# Nanobody variants against the divalent-cation tolerance protein CutA

The target is CutA from Euryarchaeota: MEKPTLVYTTFPNFETAKSIVGYLLEKKMIACANLREHEAHYFNDGDVSINTEIGAFLKTTENRWISLKDMINEIHPLETPAILKINIDDSNDEFKNWILNIIK

The starting binder is a 120-residue nanobody (VHH): EVQLVESGGGVVQPGGSLRLSCAASGFTFSSYAMSWVRQAPGKGPEWVSSISKKGLLGYYADSVKGRFTISRDNSKNTLYLQMNSLRPEDTALYYCAREGSHHSGAYLKSSQGTLVTVSS

The two are predicted to dock like this:
């Protein structure tokens, strides 16, 4: 039985995030995405840098994970973006079935 | 040394067109997404457009979508911005930037730029 999974990545701005998410939706790599603005705190050349990013939770399936990861790597604006798979232990059946039906 | 050199700016009437170029050297150009950023007089920097490392997808600020086209030629280490239907509001210093490796906002800052003036 096919299982849903989450994929997390980040984008520099909403316009880029919306363009990439639109492309992924059209290719049926994801069923939906949640986009949220956040501050990123990270080391950059020995100092802590802070800037605004868009976090993206992508709802997809285990079967799509490899293809989705590869596609994001190809089109992502960063050289080495974070692309994290987050396993889903359990979910409500109606939402799971909706994801599986959208992606097929 | 990493260098980005812009060209192609000038004075043009509203409705006109310009094509900007950015010559890159000192790094593996094809490994990075590239951006155009502009700065109008008395204003802060404004992101205009970005293009993925292989040129598969271009991304645009809403203010320029449909009028501007970003492209790249990785064999020539060159980034382009085709600007059509120019408006007075597009008047700015335009510069190219290399996208960051792991986080957005870590642009290579070569800020010579090329000036675009749109006036009647």
């Amino acid at each position: 039985m096919e299982k849903p999974t989450l994929v997390y990545t980040t984008f520099p701005n909403f316009e880029t995030a919306k363009s990439i998410v639109g492309y992924l939706l059209e290719k049926k790599m994801i069923a939906c995405a949640n986009l949220r603005e956040h501050e990123a705190h990270y080391f950059n050349d020995g100092d802590v840098s802070i800037n605004t990013e868009i976090g993206a939770f992508l709802k997809t399936t285990e079967n799509r994970w490899i293809s989705l990861k590869d596609m994001i790597n190809e089109i992502h604006p960063l050289e080495t973006p974070a692309i994290l798979k987050i396993n889903i232990d359990d979910s409500n059946d109606e939402f799971k079935n909706w994801i599986l039906n959208i992606i097929k | 040394e990493v260098q980005l050199v812009e060209s192609g700016g000038g004075v043009v009437q509203p409705g006109g067109s310009l094509r900007l170029s950015c010559a890159a050297s000192g790094f593996t150009f094809s490994s990075y997404a590239m951006s155009w950023v502009r700065q109008a007089p008395g204003k802060g920097p404004e992101w205009v457009s970005s293009i993925s490392k292989k040129g598969l997808l271009g991304y645009y600020a809403d203010s320029v979508k449909g009028r501007f086209t970003i492209s790249r030629d990785n064999s020539k280490n060159t980034l382009y911005l085709q600007m059509n239907s120019l408006r007075p509001e597009d008047t700015a210093l335009y510069y190219c930037a290399r996208e960051g490796s792991h986080h957005s906002g870590a642009y290579l800052k070569s800020s010579q730029g090329t000036l675009v003036t749109v006036s009647s």

Numbering is sequential along each chain, without an antibody numbering scheme. The site on CutA includes a helical surface (T16, S19, I20, Y23, E74, I75), a loop from H76 to T80, and strand residues such as Y42, N51 and E53. The binder's CDR2 region, positions 52 to 59, lies against the helices, while CDR3 positions 101 to 104 reach the loop and strands.

All structures and binding outcomes here are computed rather than measured. Each design mutates the template, the best binder so far, and is compared with it.

Design 1. S52L is predicted to be harmful. The binder's small S52 rests against target I75, and with leucine there the complex has no reliable pose. Leucine would suit isoleucine chemically, so the likely problem is lack of room.

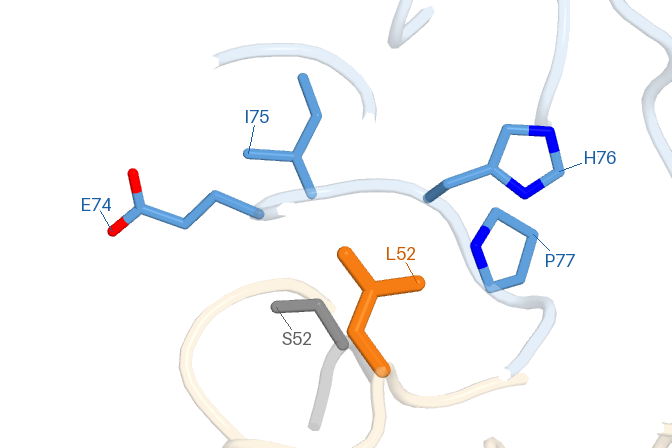
S52L beside target E74, I75, H76 and P77, with the old side chain in gray, the new one in orange and target residues in blue. Throughout, dashed lines are the polar contacts of just the one model drawn; the description keeps to bonds found in a majority of the models.

Design 2. L57F/H102L scores below the template. Binder L57 lies against target Y23 and I75, while binder H102 touches and hydrogen-bonds to target T80. The mutations add bulk at the first position and remove side-chain hydrogen bonding at the second. The variant cannot be placed with confidence, and either change could be responsible.

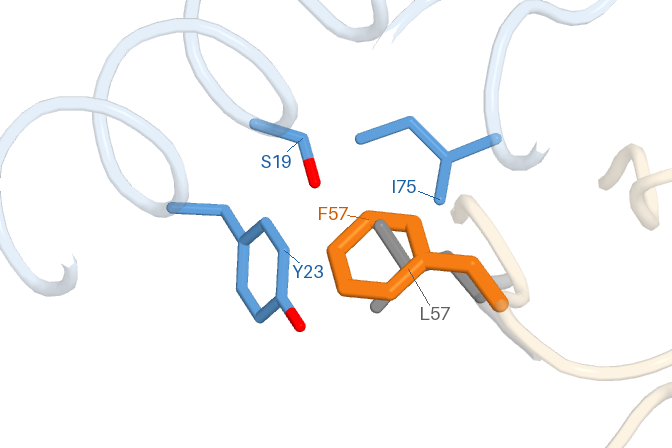
L57F with target S19, Y23 and I75.

Design 3. S52V/G100W is a poorer predicted binder. Valine adds a branch next to target I75, and tryptophan replaces a glycine that only grazes target L78 and E79. No dependable pose emerges. Crowding is plausible at either position, but the effects cannot be separated.

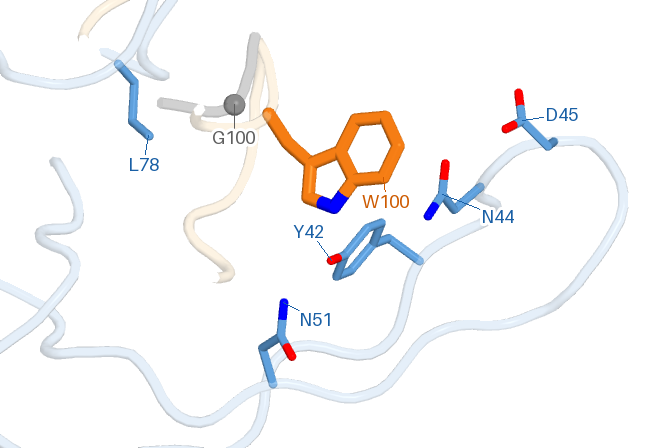
G100W with target Y42, N44, D45, N51 and L78.

Design 4. S52G/S104D is expected to hurt. Glycine removes the side chain that meets target I75. Binder S104 sits against target P12 and has a backbone hydrogen bond with target N51, and aspartate there would bring negative charge near target E53. Lost packing and repulsion are both possible, though the variant's placement is too uncertain to tell.

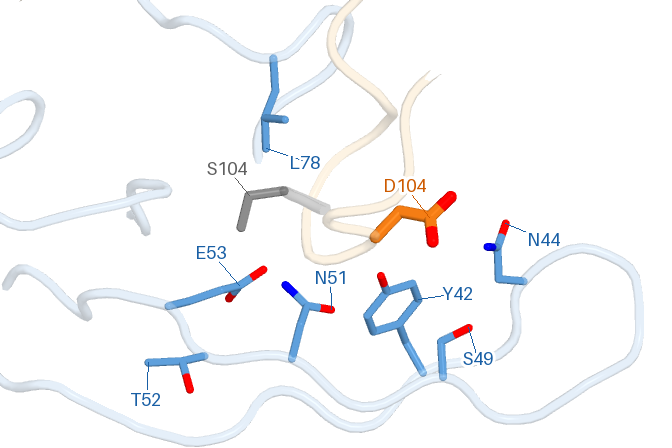
S104D, laid onto the template's pose, with target Y42, N44, N51, E53 and L78.

Design 5. S52W/H103M is predicted to bind worse. Binder H103 leans on target Y42 and hydrogen-bonds to target E53, a bond that methionine's side chain cannot donate. Tryptophan also demands far more space than serine beside target I75. Either could explain why the model finds no convincing arrangement.

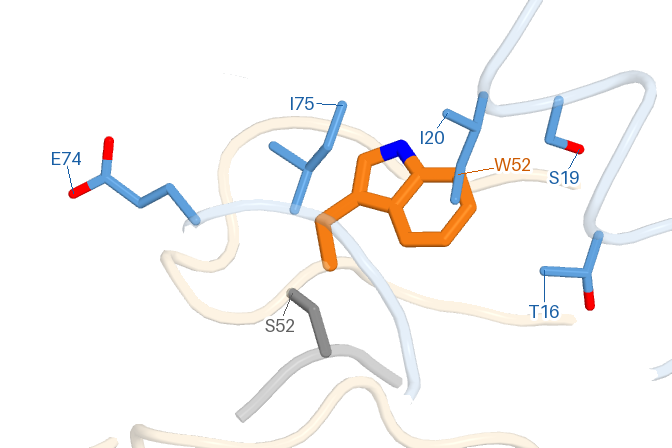
S52W with target T16, S19, I20, E74 and I75.

Design 6. L56I/Y59L scores below the template. Binder L56 touches target I75, and binder Y59 spreads across target T16, S19 and I20 while hydrogen-bonding to the backbone of target I75. Leucine has neither the ring nor the hydroxyl for that role. The variant lacks a trustworthy pose, however, and L56I may share the blame.

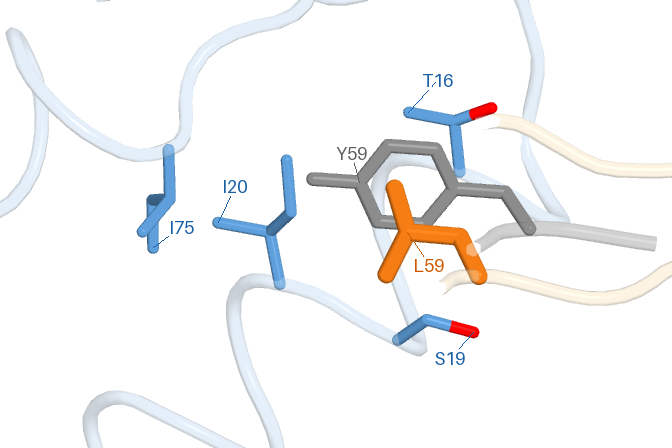
Y59L with target T16, S19, I20 and I75.

Design 7. L56Y alone is predicted to be harmful. The template's leucine contacts target I75, whereas the tyrosine variant has no well-defined binding mode. A longer, rigid side chain with a polar tip may fit this hydrophobic spot poorly.

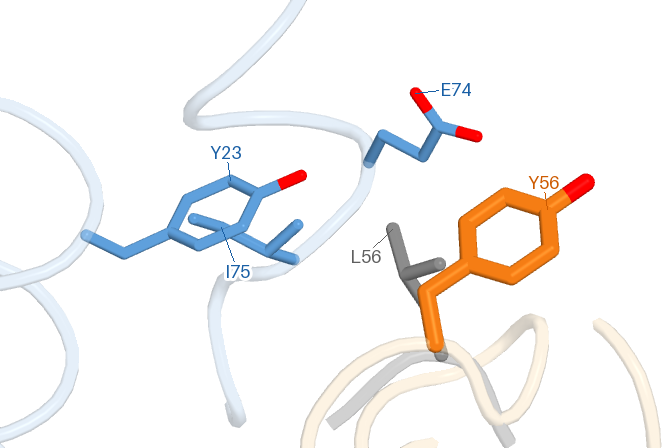
L56Y with target Y23, E74 and I75.

Design 8. S52G/S101M gives a poorer predicted binder. Binder S101 hydrogen-bonds with target E79 and T80, largely through backbone atoms, and binder S52 meets target I75. The mutated complex is too uncertain to read. Every replacement tried at position 52, smaller or larger, belongs to a lower-scoring design, though only S52L is tested alone.

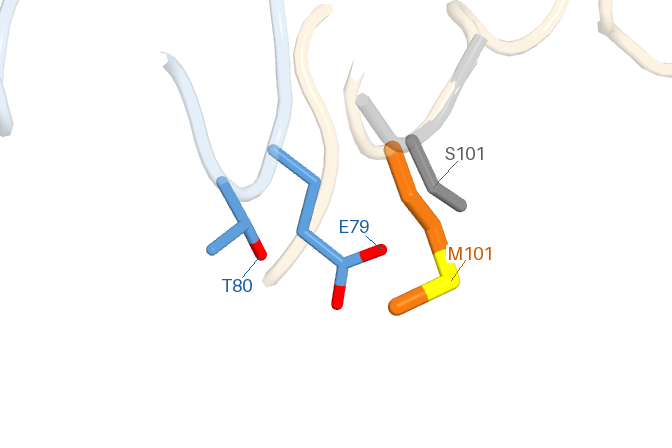
S101M with target E79 and T80.

Design 9. S31G is predicted to be harmless, scoring about level with the template. Binder S31 only brushes target E79, and glycine makes no consistent contact, which suggests a peripheral position. Binder L57 also loses its contact with target I75, at no evident cost. The mutation is not carried forward.

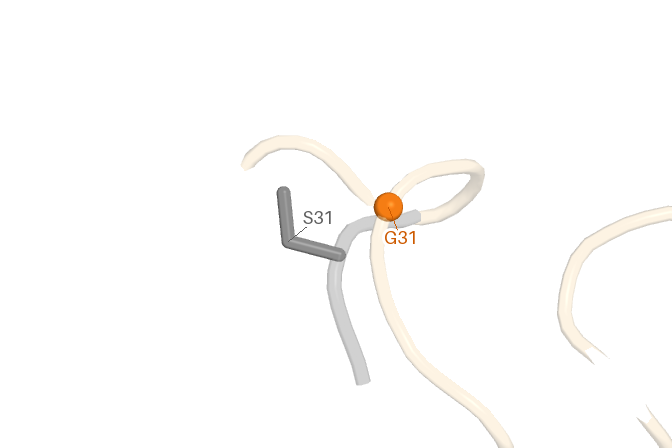
S31G, with no target residue close enough to be drawn.

Design 10. A33R/S104G is expected to hurt. Binder A33 sits against target P77, where a long, charged arginine may not fit. Glycine at 104 could weaken the packing against target P12 and loosen the backbone near target N51. Without a credible pose, neither explanation can be preferred.

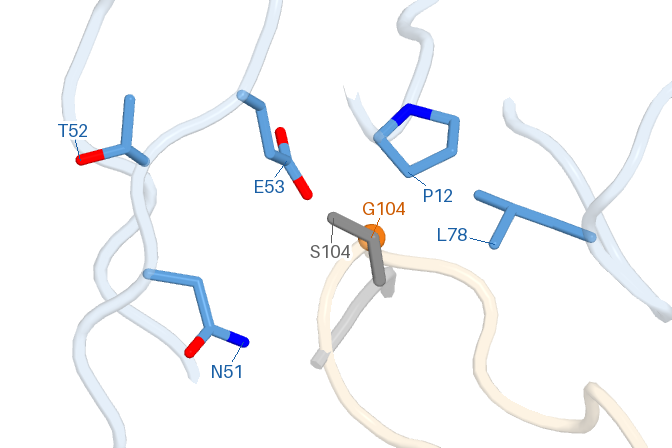
S104G with target P12, N51, T52, E53 and L78.

Design 11. With K53S, the nanobody is predicted to bind worse. Binder K53 hydrogen-bonds to the backbone of target E79, and the serine variant cannot be positioned reliably. Serine may be too short to make that bond, and it gives up a positive charge near an acidic surface.

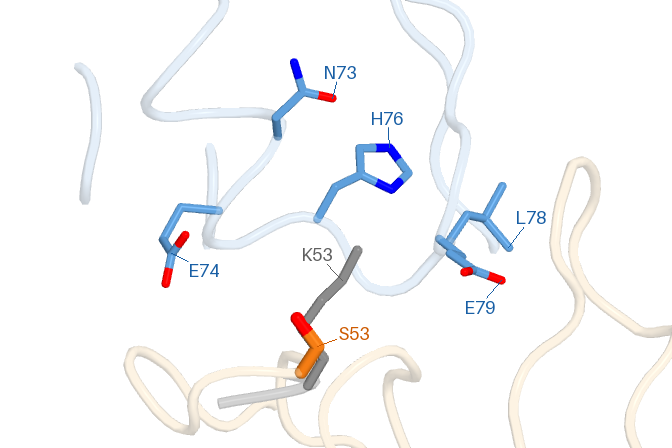
K53S with target N73, E74, H76, L78 and E79.

Design 12. K54R/S101G scores above the template and replaces it. Arginine keeps lysine's packing and salt bridge with target E74, which binder K53 now touches too. Glycine gives up the serine side chain's hydrogen bond to target E79 but retains backbone bonds with target E79 and T80. Its flexibility may ease this backbone pairing, although the gain cannot be assigned to either mutation alone.

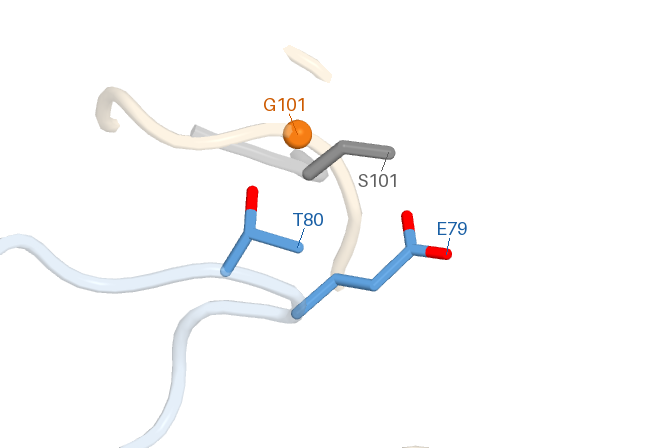
S101G with target E79 and T80.

Design 13. H102A is a far better predicted binder and becomes the template. Histidine and alanine both rest against target T80, and elsewhere binder L57 loses a contact with target I20, so the contacts do not explain the large gain. One possibility is that a methyl group supplies enough packing while letting CDR3 settle more easily against the target loop.

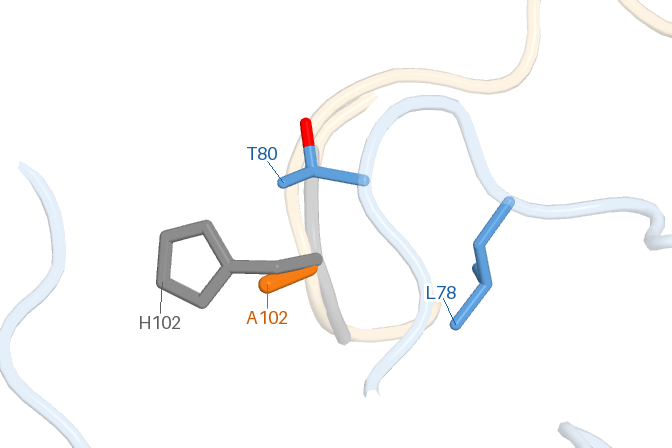
H102A with target L78 and T80.

Design 14. R54K/G100K is predicted to be helpful, and both mutations are carried forward. The restored K54 keeps the salt bridge with target E74, though binder positions 53 and 54 both stop packing against it. Binder K100, like the glycine before it, scarcely reaches target E79. The new contacts arise nearby: binder R98 forms a salt bridge with target E79, which loses a hydrogen bond from binder Y32, and binder E99 meets target L78. Lysine at 100 may reshape CDR3 or complement the acidic surface, but its effect is not isolated.

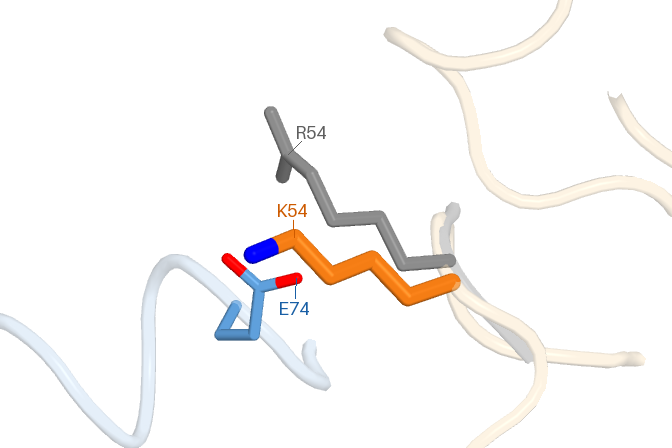
R54K with target E74.

Design 15. Y59V/G101N is predicted to bind worse. Valine still touches target T16 and S19, but loses tyrosine's contact with target I20 and its hydrogen bond to the backbone of target I75. Asparagine bonds to target N44 in place of glycine's backbone bonds with target E79 and T80. Binder L57 picks up target I20, while binder R98 loses its salt bridge. The new contacts apparently do not make up for those lost.

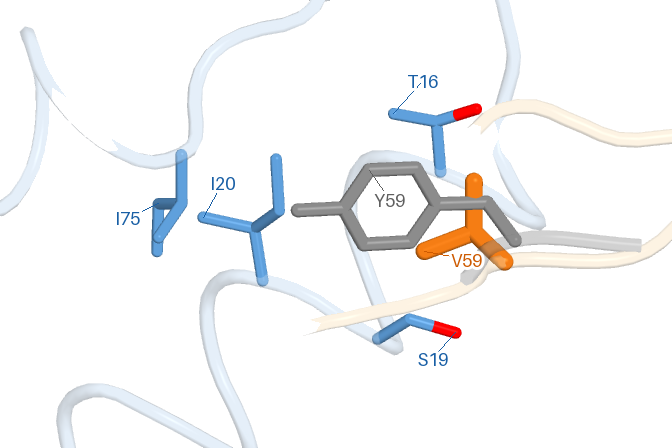
Y59V with target T16, S19, I20 and I75.

Design 16. H103W scores below the template. Tryptophan keeps histidine's packing against target Y42 and E53 and extends it to target A40. However, the hydrogen bond to target E53 disappears, as does the salt bridge from binder R98 to target E79. A well-placed polar bond seems to matter more here than extra surface.

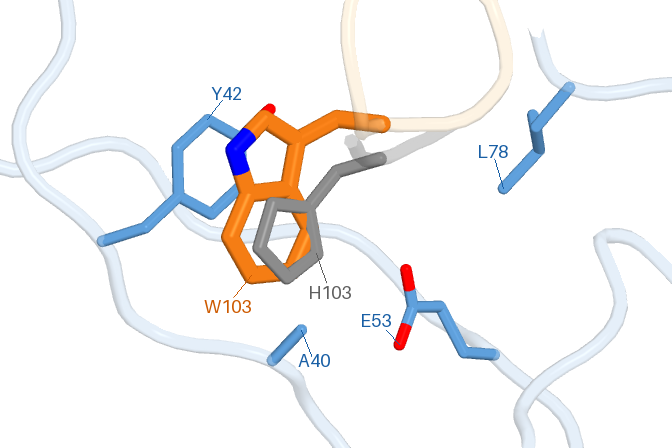
H103W with target A40, Y42, E53 and L78.

Design 17. K53Y/H103W is a far poorer predicted binder. In this template, binder K53 hydrogen-bonds to the backbone of target N73, and binder H103 to target E53. The double mutant has no reliable pose. Since H103W alone keeps a pose and costs less, K53Y probably adds harm, perhaps by removing lysine's charge and flexible reach.

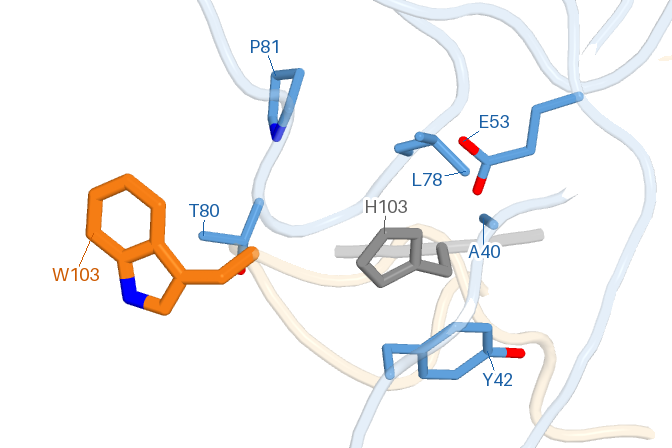
H103W, laid onto the template's pose, with target A40, Y42, E53, L78, T80 and P81.

Design 18. G101S/A102H, which restores two starting residues, is expected to hurt greatly. Glycine's backbone bonds with target E79 and T80 give way to glancing contact from serine. Where alanine rested against target T80, histidine only skims target L78 and T80. Binder R98 loses its salt bridge too. This supports small residues at 101 and 102 as a pair, without separating their contributions.

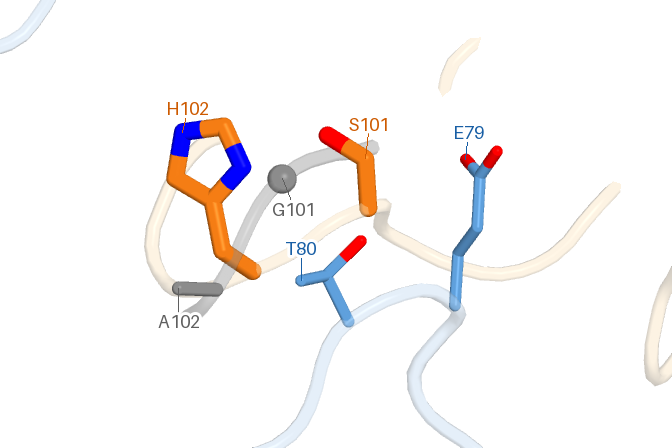
G101S/A102H with target E79 and T80.

The best binder overall is design 14, which differs from the start by G100K/S101G/H102A. It scores far above the start, and its interface is predicted with confidence.

Its sequence is: EVQLVESGGGVVQPGGSLRLSCAASGFTFSSYAMSWVRQAPGKGPEWVSSISKKGLLGYYADSVKGRFTISRDNSKNTLYLQMNSLRPEDTALYYCAREKGAHSGAYLKSSQGTLVTVSS

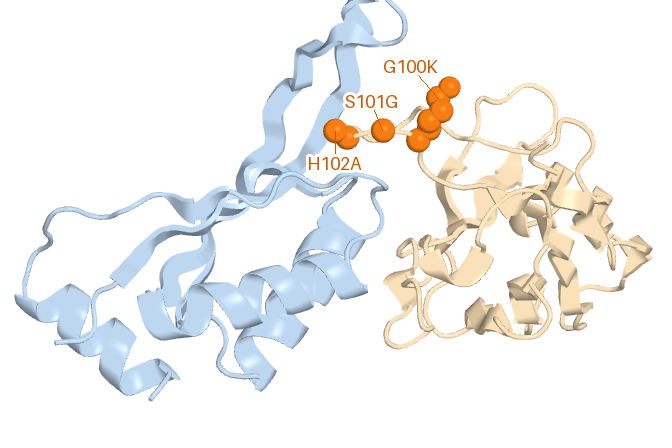
The whole final complex, with the target in pale blue, the binder in pale orange and the side chains that differ from the start as orange spheres.

Against CutA's helices, the predictions favor a binder with a small serine at 52, leucines at 56 and 57 around target Y23 and I75, and a tyrosine at 59 that combines broad packing with a bond to the target backbone. They also favor long, positive side chains at 53 and 54, with either lysine or arginine at 54 able to pair with target E74.

Along the target's loop and strands, the predictions favor binder G101 for backbone bonding, a compact A102 against target T80, and H103 for ring packing plus a hydrogen bond to target E53. The best design also has K100, a salt bridge from R98 to target E79, and small residues at 33 and 104 against target prolines. The predictions argue against added bulk at binder positions 52, 56, 102 and 103, and against replacing K53. Shortening Y59 also looks unfavorable, though that evidence comes only from paired mutations.